A small three-helix binder on a transglycosylase SLT domain, worked through edit by edit

The target is a transglycosylase SLT domain-containing protein, and the sequence shown may be just one domain of it. The binder is a minibinder of 68 residues. Every structure and every effect on binding described here is computed; none has been measured in a laboratory.

Target sequence: MKWIILWLLIDAGSAQVDYPPQQEVVQAAAIYPWDQVRSLSIAWCESYHSPTAVNSKSDDHGAWQVSRPYWEEIFRGRTWDRRYTAEGSAAMAWHIFSWGEKRFGDGWQLWTCGRYK

Starting design: MKTAEELIKILIARYRANPAVRALNDEEKEEYVRRFIKENNGGEAPPGHSLESTYLKGVAILDFLGQQ

The two are predicted to dock like this:
């Protein structure tokens, strides 16, 4: 997969595409080279593929439930503002996953649903 | 007991204020975060978070701040 090309297509700001929420999440996940089944399973477990999901106890947001206390500062002014879109949530999740994969050999362990297997 | 927001704000502030924190290597960051949680939250996770999650995300924050 040519994910450098997919990255450029994402940066080009695709036109407004009105998909059903689950389809939007599937398409957002497909942009990145992670295991698609695993990523979509994590998002399902975290949010039931709801791009607008909010967990008020842990302060987690969006389809991949990215945690505001940890990540708002890192993604401020860019993908954090898009946290309630499938595309913005997937972009943040990809960066977090990639870091965890490189640093600890398991990027999904940064999600509660990734630790349950 | 601090919330996750309060705890992480302190961690970020320490990173930004202290060259010694910015210079920590990978293993030193892991130990630093464990000690930080003990000293600043009594070794307990913030409400709504597990201790393992708090630790892992604390290490992630130090690494991501170093890449900026």
């Amino acid at each position: 997969m040519k994910w450098i090309i997919l990255w450029l297509l994402i940066d080009a700001g695709s036109a407004q595409v009105d998909y059903p929420p689950q389809q939007e999440v599937v398409q957002a996940a497909a942009i990145y080279p992670w295991d698609q089944v695993r990523s979509l399973s994590i998002a399902w477990c975290e949010s039931y593929h709801s791009p607008t999901a909010v967990n008020s106890k842990s302060d987690d947001h969006g389809a991949w439930q990215v945690s505001r206390p940890y990540w708002e500062e890192i993604f401020r002014g860019r993908t954090w503002d898009r946290r309630y879109t499938a595309e913005g949530s997937a972009a943040m999740a990809w960066h977090i996953f990639s870091w965890g994969e490189k640093r600890f050999g398991d990027g999904w362990q940064l999600w509660t649903c990734g630790r349950y297997k | 007991m601090k919330t996750a927001e309060e705890l992480i704000k302190i961690l970020i502030a320490r990173y930004r204020a202290n060259p010694a924190v910015r210079a920590l290597n990978d293993e030193e960051k892991e130990e630093y975060v464990r000690r930080f949680i003990k000293e600043n939250n009594g070794g307990e996770a913030p409400p709504g978070h597990s201790l393992e999650s708090t630790y892992l995300k604390g290490v992630a924050i130090l690494d991501f701040l170093g890449q900026q």

The starting design lays three stretches of helix, and the loops beside them, against the target. Near the binder's start, Ala4 and Ile8 rest on the target's Pro69 and Tyr70, Glu5 pairs with Arg68, and Ile12 and Arg16 reach Glu73, with Arg16 forming a salt bridge. Further along, Asp26 and Glu30 both pair with the target's Arg103, and Asp26 adds a hydrogen bond from its own backbone. In the loop before the last helix, the side chain of His49 hydrogen-bonds to the backbone of the target's Ser58. The last helix does most of the work. Leu56, Val59, Ala60, Ile61, Phe64 and Leu65 cover a greasy, aromatic surface that includes the target's Tyr70, Trp71, Ile74, Trp99 and Phe104, while Glu52 pairs with Arg115 and Asp63 holds both Trp99 and Arg103.

Each edit below is made on the running best, which changes only when a design ranks higher.

What should happen when Ile8, on the first helix, is cut down to Ala? The isoleucine lies against the target's Tyr70, so the edit swaps a large greasy side chain for a very small one. The modelled interface improves, and Ile8 to Ala is carried forward. Ala8 still touches Tyr70 and now meets Pro69 too. A likely reason is that the smaller side chain lets the helix sit comfortably against these two bulky residues.

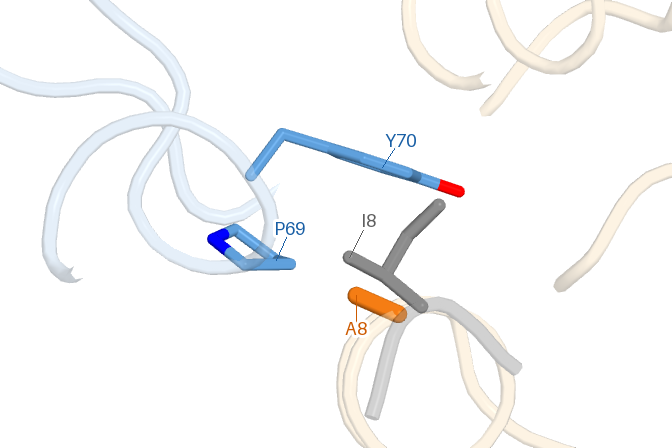
Ile8 to Ala beside the target's Pro69 and Tyr70, with the old side chain gray, the new one orange and the target's residues blue. Each close-up shows one of several predicted models, with close polar atoms joined by dashes; the description keeps to bonds found in a majority of the models.

Leu56, on the last helix, nestles among the target's Phe104, Gln109 and Leu110. Would Val, greasy but shorter, serve as well there? The edit is predicted to diminish binding, so Leu56 stays. The contacts do not explain this, since Val56 keeps all three neighbours and adds Trp99. One possible cause is that valine branches right beside the backbone, which helices tolerate less well than leucine's shape.

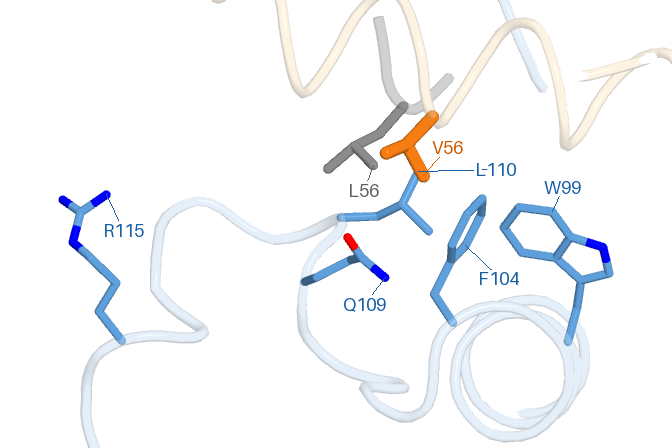
Leu56 to Val, with the target's Trp99, Phe104, Gln109, Leu110 and Arg115.

Gly58 sits in the same helix and has no lasting contact with the target. Can a Leu at this position find something to do? It can: the design ranks higher, and Gly58 to Leu joins the running best. Leu58 now lies against the target's Tyr70, although Ala8 gives up its own contacts with Pro69 and Tyr70. The gain probably comes from new greasy contact with the tyrosine ring.

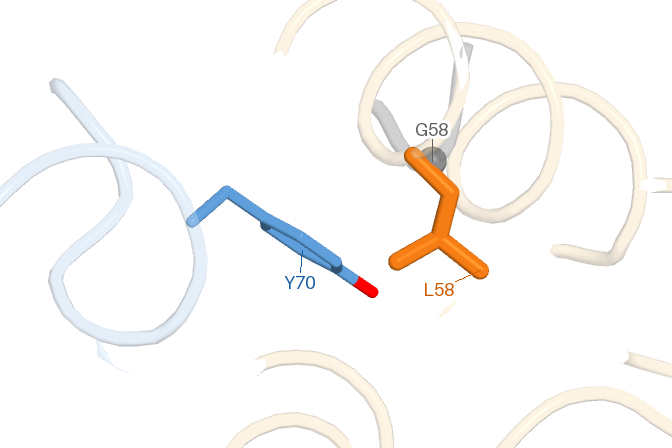
Gly58 to Leu beside the target's Tyr70.

What does a long, positive side chain bring to the first helix at Ala13, a residue that does not touch the target? Ala13 to Arg is predicted to be neutral, and it is not kept. Arg13 makes no lasting contact either, so it most likely extends into water.

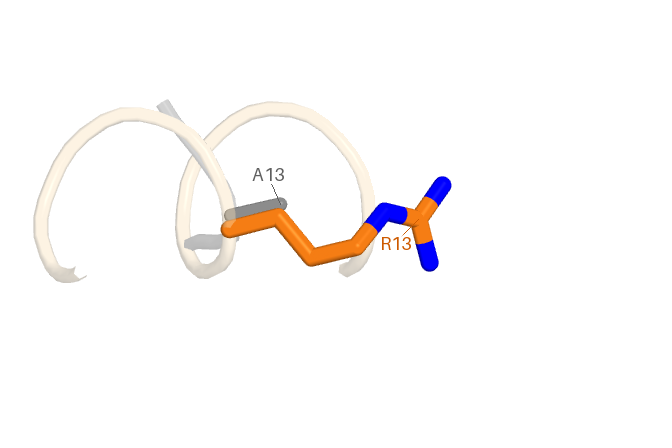
Ala13 to Arg, with no target residue close enough to be drawn.

The same question can be asked in a loop. Gly42 is also clear of the target; does a negative charge there matter? Gly42 to Asp leaves the predicted binding about where it was, and the running best stands. Asp42 touches nothing on the target, which fits the flat result.

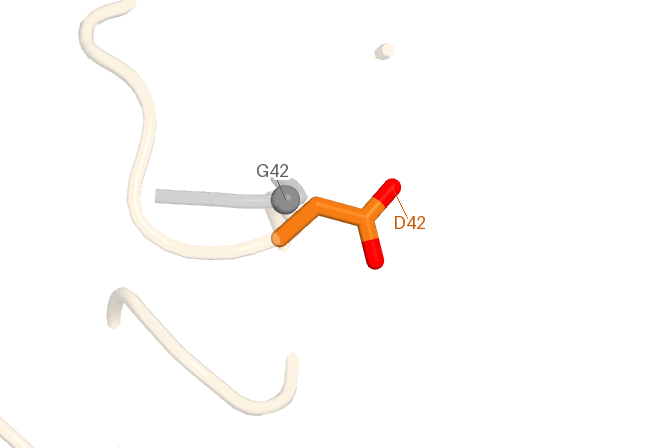
Gly42 to Asp, with no target residue close enough to be drawn.

Glu5, on the first helix, forms a salt bridge with the target's Arg68. What is the price of reversing its charge with Arg? None that shows: Glu5 to Arg is predicted to be neutral and is left out. The salt bridge is gone, and Arg5 makes only light contact with Arg68, Pro69 and Glu72. Perhaps the original pairing is exposed to water and contributes little.

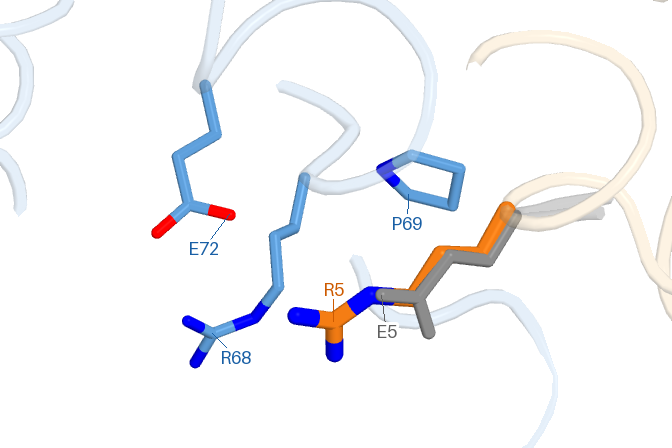
Glu5 to Arg, with the target's Arg68, Pro69 and Glu72.

One residue earlier, Ala4 rests on the target's Pro69 and Tyr70. Both are good partners for an aromatic ring, so would Tyr do more than Ala? The edit is predicted to be strongly deleterious, and Ala4 remains. The model no longer settles on a trustworthy placement, so Tyr4's contacts cannot be read. The simplest guess is that the space beside Pro69 and Tyr70 is too tight for a bulky ring.

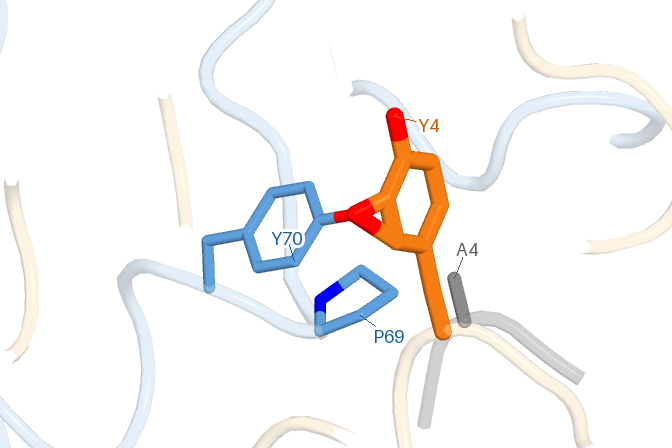
Ala4 to Tyr, with the target's Pro69 and Tyr70.

Ser50, in the loop before the last helix, is only lightly in touch with the target's Arg115. Does one extra methyl group, from Ser50 to Thr, change anything? The design ranks about level with the running best, so the edit is dropped. Yet Thr50 does gain a hydrogen bond to Arg115. That bond may merely replace one to water, which would leave little net benefit.

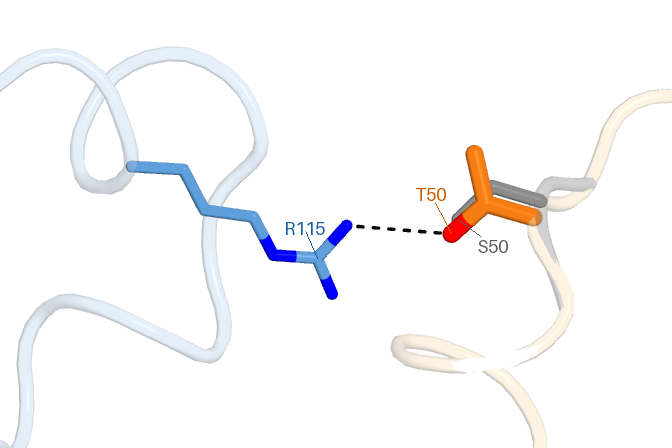
Ser50 to Thr, with the target's Arg115.

Back at Leu56, among the target's Phe104, Gln109 and Leu110, what about Ile, which has as many carbons as Leu but a different branching? This too is predicted to diminish binding, and Leu56 is retained. As with Val, the contacts look no poorer: Ile56 keeps the three neighbours and adds Trp99. Isoleucine also branches beside the backbone, so the same tentative explanation covers both edits.

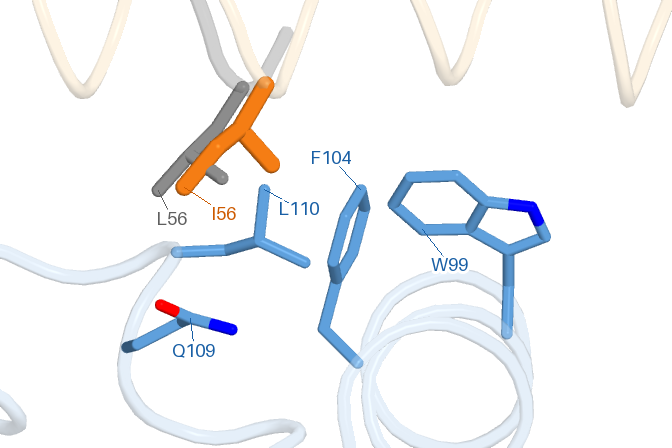
Leu56 to Ile, with the target's Trp99, Phe104, Gln109 and Leu110.

Now three edits arrive together: Gly48 to Thr, Ala60 to Arg and Asp63 to Gln. Gly48 lightly touches the target's Lys57 and Ser58, Ala60 lies against Trp71 and Trp99, and Asp63 hydrogen-bonds to Trp99 and pairs with Arg103. Can the interface absorb all three? The modelled interface deteriorates badly, and none is kept. No reliable placement emerges, so there are no new contacts to interpret. Losing the negative charge that faces Arg103 could contribute, but the three effects cannot be separated.

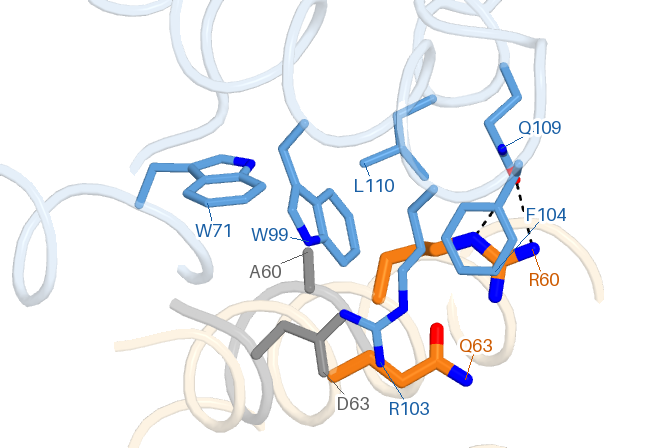
Ala60 to Arg and Asp63 to Gln, with the target's Trp71, Trp99, Arg103, Phe104, Gln109 and Leu110.

Lys57, on the last helix, lies along the target's Tyr70. Would His, shorter and aromatic, suit this spot better? Lys57 to His is predicted to boost binding and enters the running best. His57 keeps Tyr70, reaches Trp71 and Leu110 as well, and hydrogen-bonds to Trp71. A flat, aromatic side chain plausibly suits a surface rich in aromatic rings better than a flexible charged one.

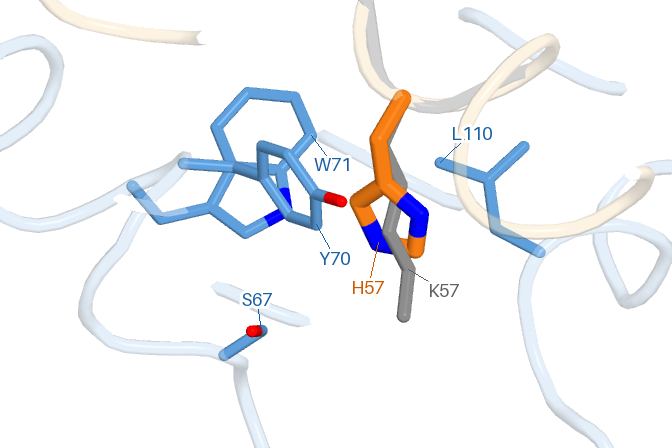
Lys57 to His, with the target's Ser67, Tyr70, Trp71 and Leu110.

Tyr55, on the same helix, has no lasting contact with the target. Does removing its hydroxyl group, by changing it to Phe, make a difference? Tyr55 to Phe is predicted to be neutral and is not adopted. Phe55 stays out of contact as well, so there is little reason for the interface to respond.

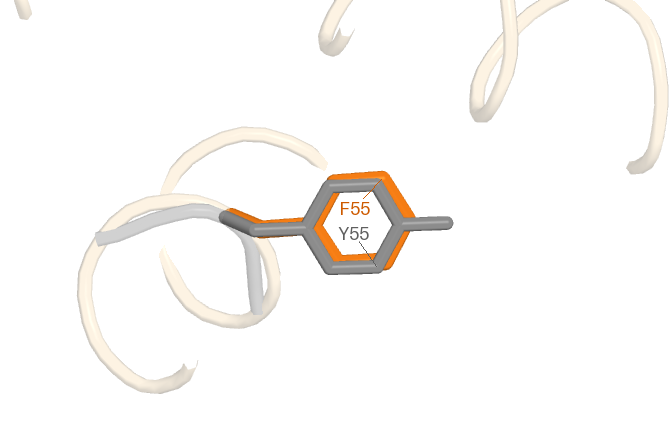
Tyr55 to Phe, with no target residue close enough to be drawn.

Another trio follows: Arg16 to Leu, Thr54 to Ile and Ala60 to Val. Arg16 forms a salt bridge with the target's Glu73, Thr54 grazes Tyr70, and Ala60 sits against Trp71 and Trp99. Does more grease make up for a lost charge? The combination is predicted to destabilize the complex severely, and all three are rejected. Ile54 does settle on Tyr70, and Val60 touches Trp71, Trp99, Phe104 and Leu110, but Leu16 touches nothing, while His57 loses its hydrogen bond to Trp71 and Leu58 its contact with Tyr70. The lost salt bridge is one plausible cost, though no single edit can be blamed.

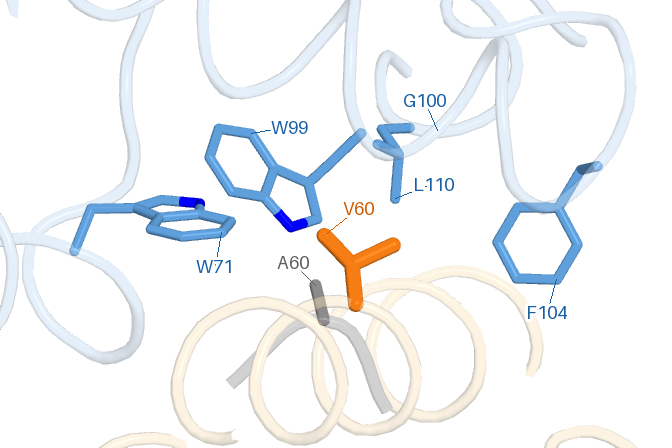
Ala60 to Val, with the target's Trp71, Trp99, Gly100, Phe104 and Leu110.

What if Tyr55 to Phe returns in company, alongside Ile61 to Leu and Phe64 to Asn? Tyr55 is still out of contact, Ile61 lies on the target's Tyr70, and Phe64 is surrounded by Trp71, Ile74, His95 and Trp99. The design ranks higher, and all three edits are carried forward. Leu61 moves its contact to Ile74, and Asn64 keeps Trp71 and Ile74 while hydrogen-bonding to His95. Since Tyr55 to Phe is neutral alone, the gain probably lies with the other two, singly or together. The polar asparagine's bond to His95 is a reasonable part of the explanation.

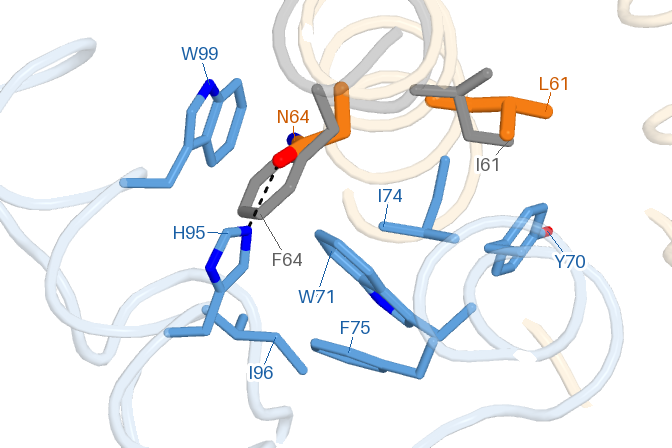
Phe64 to Asn and Ile61 to Leu, with the target's Tyr70, Trp71, Ile74, Phe75, His95, Ile96 and Trp99.

Glu52, at the beginning of the last helix, pairs with the target's Arg115. Asp carries the same charge on a shorter side chain; is that enough? Glu52 to Asp is predicted to be neutral, and Glu52 stays. Asp52 no longer contacts the target, probably because it is too short to reach. That the loss costs nothing visible suggests that this salt bridge adds little.

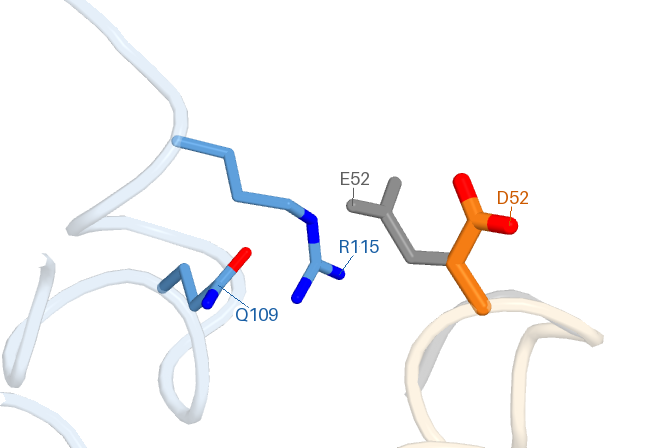
Glu52 to Asp, with the target's Gln109 and Arg115.

Next come Pro46 to Arg, Leu61 to Ile and Asn64 to Ala, made together. Pro46 lightly touches the target's Tyr70, Leu61 lies on Ile74, and Asn64 holds Trp71, Ile74 and His95. Does the binder keep its grip? The design ranks far lower, and the running best is unchanged. The model moves the binder to another place on the target, where Arg46 lies against Trp44, Cys45 and Tyr116 with the like charge of Arg38 nearby, Ile61 meets Leu40 and Ser41, and Ala64 meets Pro21. With the whole placement changed, these contacts cannot show which edit matters.

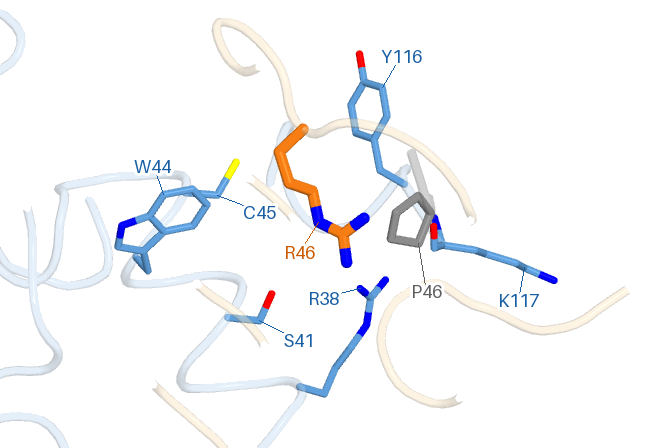
Pro46 to Arg, with the old binder laid onto the new pose and the target's Arg38, Ser41, Trp44, Cys45, Tyr116 and Lys117.

Glu5 and its salt bridge to the target's Arg68 come up once more. What if the charge is simply removed, with Gln in place of Glu? Glu5 to Gln is predicted to be neutral and is not taken up. Gln5 only brushes Pro69. Neither removing nor reversing this charge has a clear effect, in line with a pairing that contributes little.

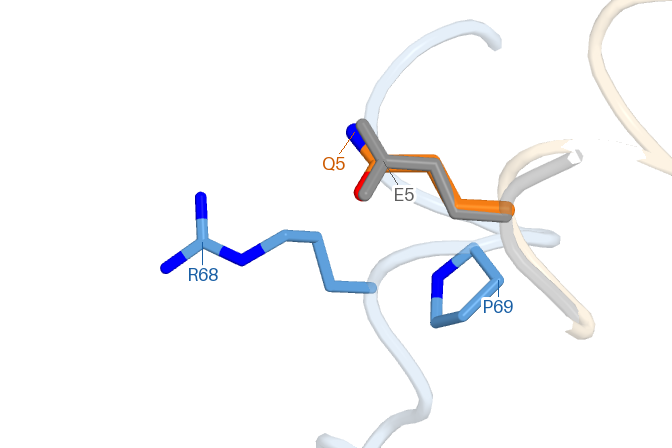
Glu5 to Gln, with the target's Arg68 and Pro69.

Finally, can the last helix go back to earlier residues at three positions, with His57 to Lys, Leu61 to Ile and Asn64 to Phe? His57 touches the target's Tyr70, Trp71 and Leu110, Leu61 touches Ile74, and Asn64 touches Trp71 and Ile74 and hydrogen-bonds to His95. The set is predicted to be highly deleterious, and none of it is kept. Lys57 and Ile61 are left with Tyr70 alone, and Phe64 contacts Trp71, Ile74 and Trp99 but loses the bond to His95. Fewer contacts at 57 and the missing polar bond at 64 may both contribute, but their shares are unknown.

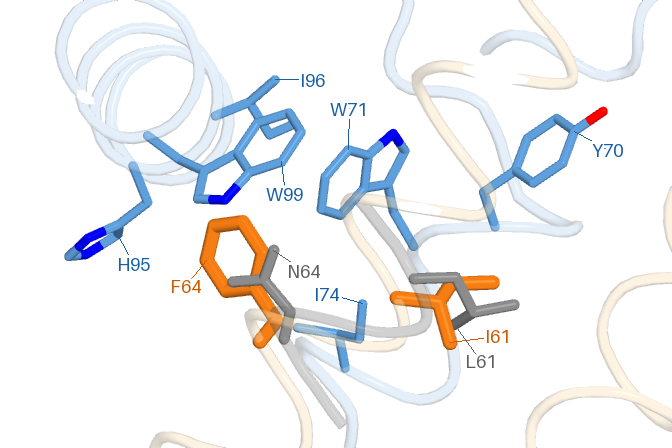
Asn64 to Phe and Leu61 to Ile, with the target's Tyr70, Trp71, Ile74, His95, Ile96 and Trp99.

The best design overall is therefore the running best that came out of the Tyr55, Ile61 and Phe64 trio. It carries six edits: Ile8 to Ala, Tyr55 to Phe, Lys57 to His, Gly58 to Leu, Ile61 to Leu and Phe64 to Asn. It is predicted to bind far better than the starting design, and its modelled interface is a confident one.

Final design: MKTAEELAKILIARYRANPAVRALNDEEKEEYVRRFIKENNGGEAPPGHSLESTFLHLVALLDNLGQQ

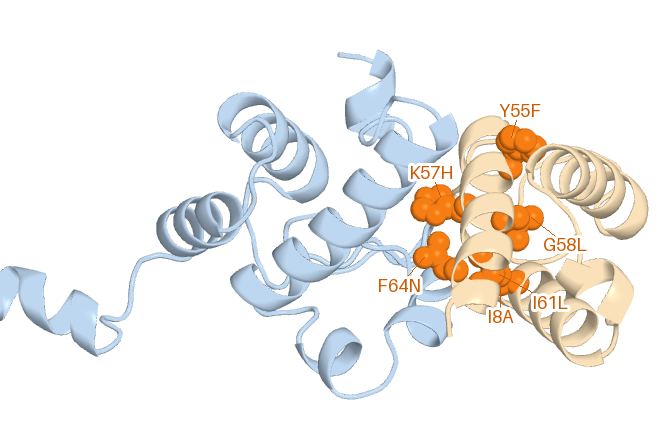
The whole final complex, with the target pale blue, the binder pale orange, and the side chains that differ from the start shown as orange spheres.

What does this target want from a binder? Above all, the predictions favor a last helix that fits closely over its aromatic surface. Position 56 calls for Leu, as both Val and Ile rank lower. Position 57 favors His over Lys, and position 58 favors a greasy Leu that can reach the target's Tyr70. At 61 and 64, Leu and Asn look best, with Asn offering a polar partner to His95, but those two were never tested apart.

The first helix needs small residues where it meets the target's Pro69 and Tyr70. Ala at position 8 outranks Ile, and Tyr at position 4 is predicted to be very costly. Ala60, between the target's Trp71 and Trp99, may also need to stay small, though Arg and Val were each tried there only among other edits.

Charges deserve a case-by-case view. The pairings of Glu5 with the target's Arg68 and of Glu52 with Arg115 seem dispensable. Asp63, facing Trp99 and Arg103, and Arg16, facing Glu73, are safer left alone, because the sets of edits that removed them fared very badly, even if the blame is shared. Asp26 and Glu30 also face Arg103 and look sensible to keep, but neither was tested.

The predictions therefore advise against bulk beside Pro69 and Tyr70, against side chains that branch next to the backbone at position 56, and against changing several contact residues at once. They also expect little from single edits at positions that do not touch the target, such as 13, 42 and 55, with Gly58 a reminder that an idle position can sometimes be given a useful contact.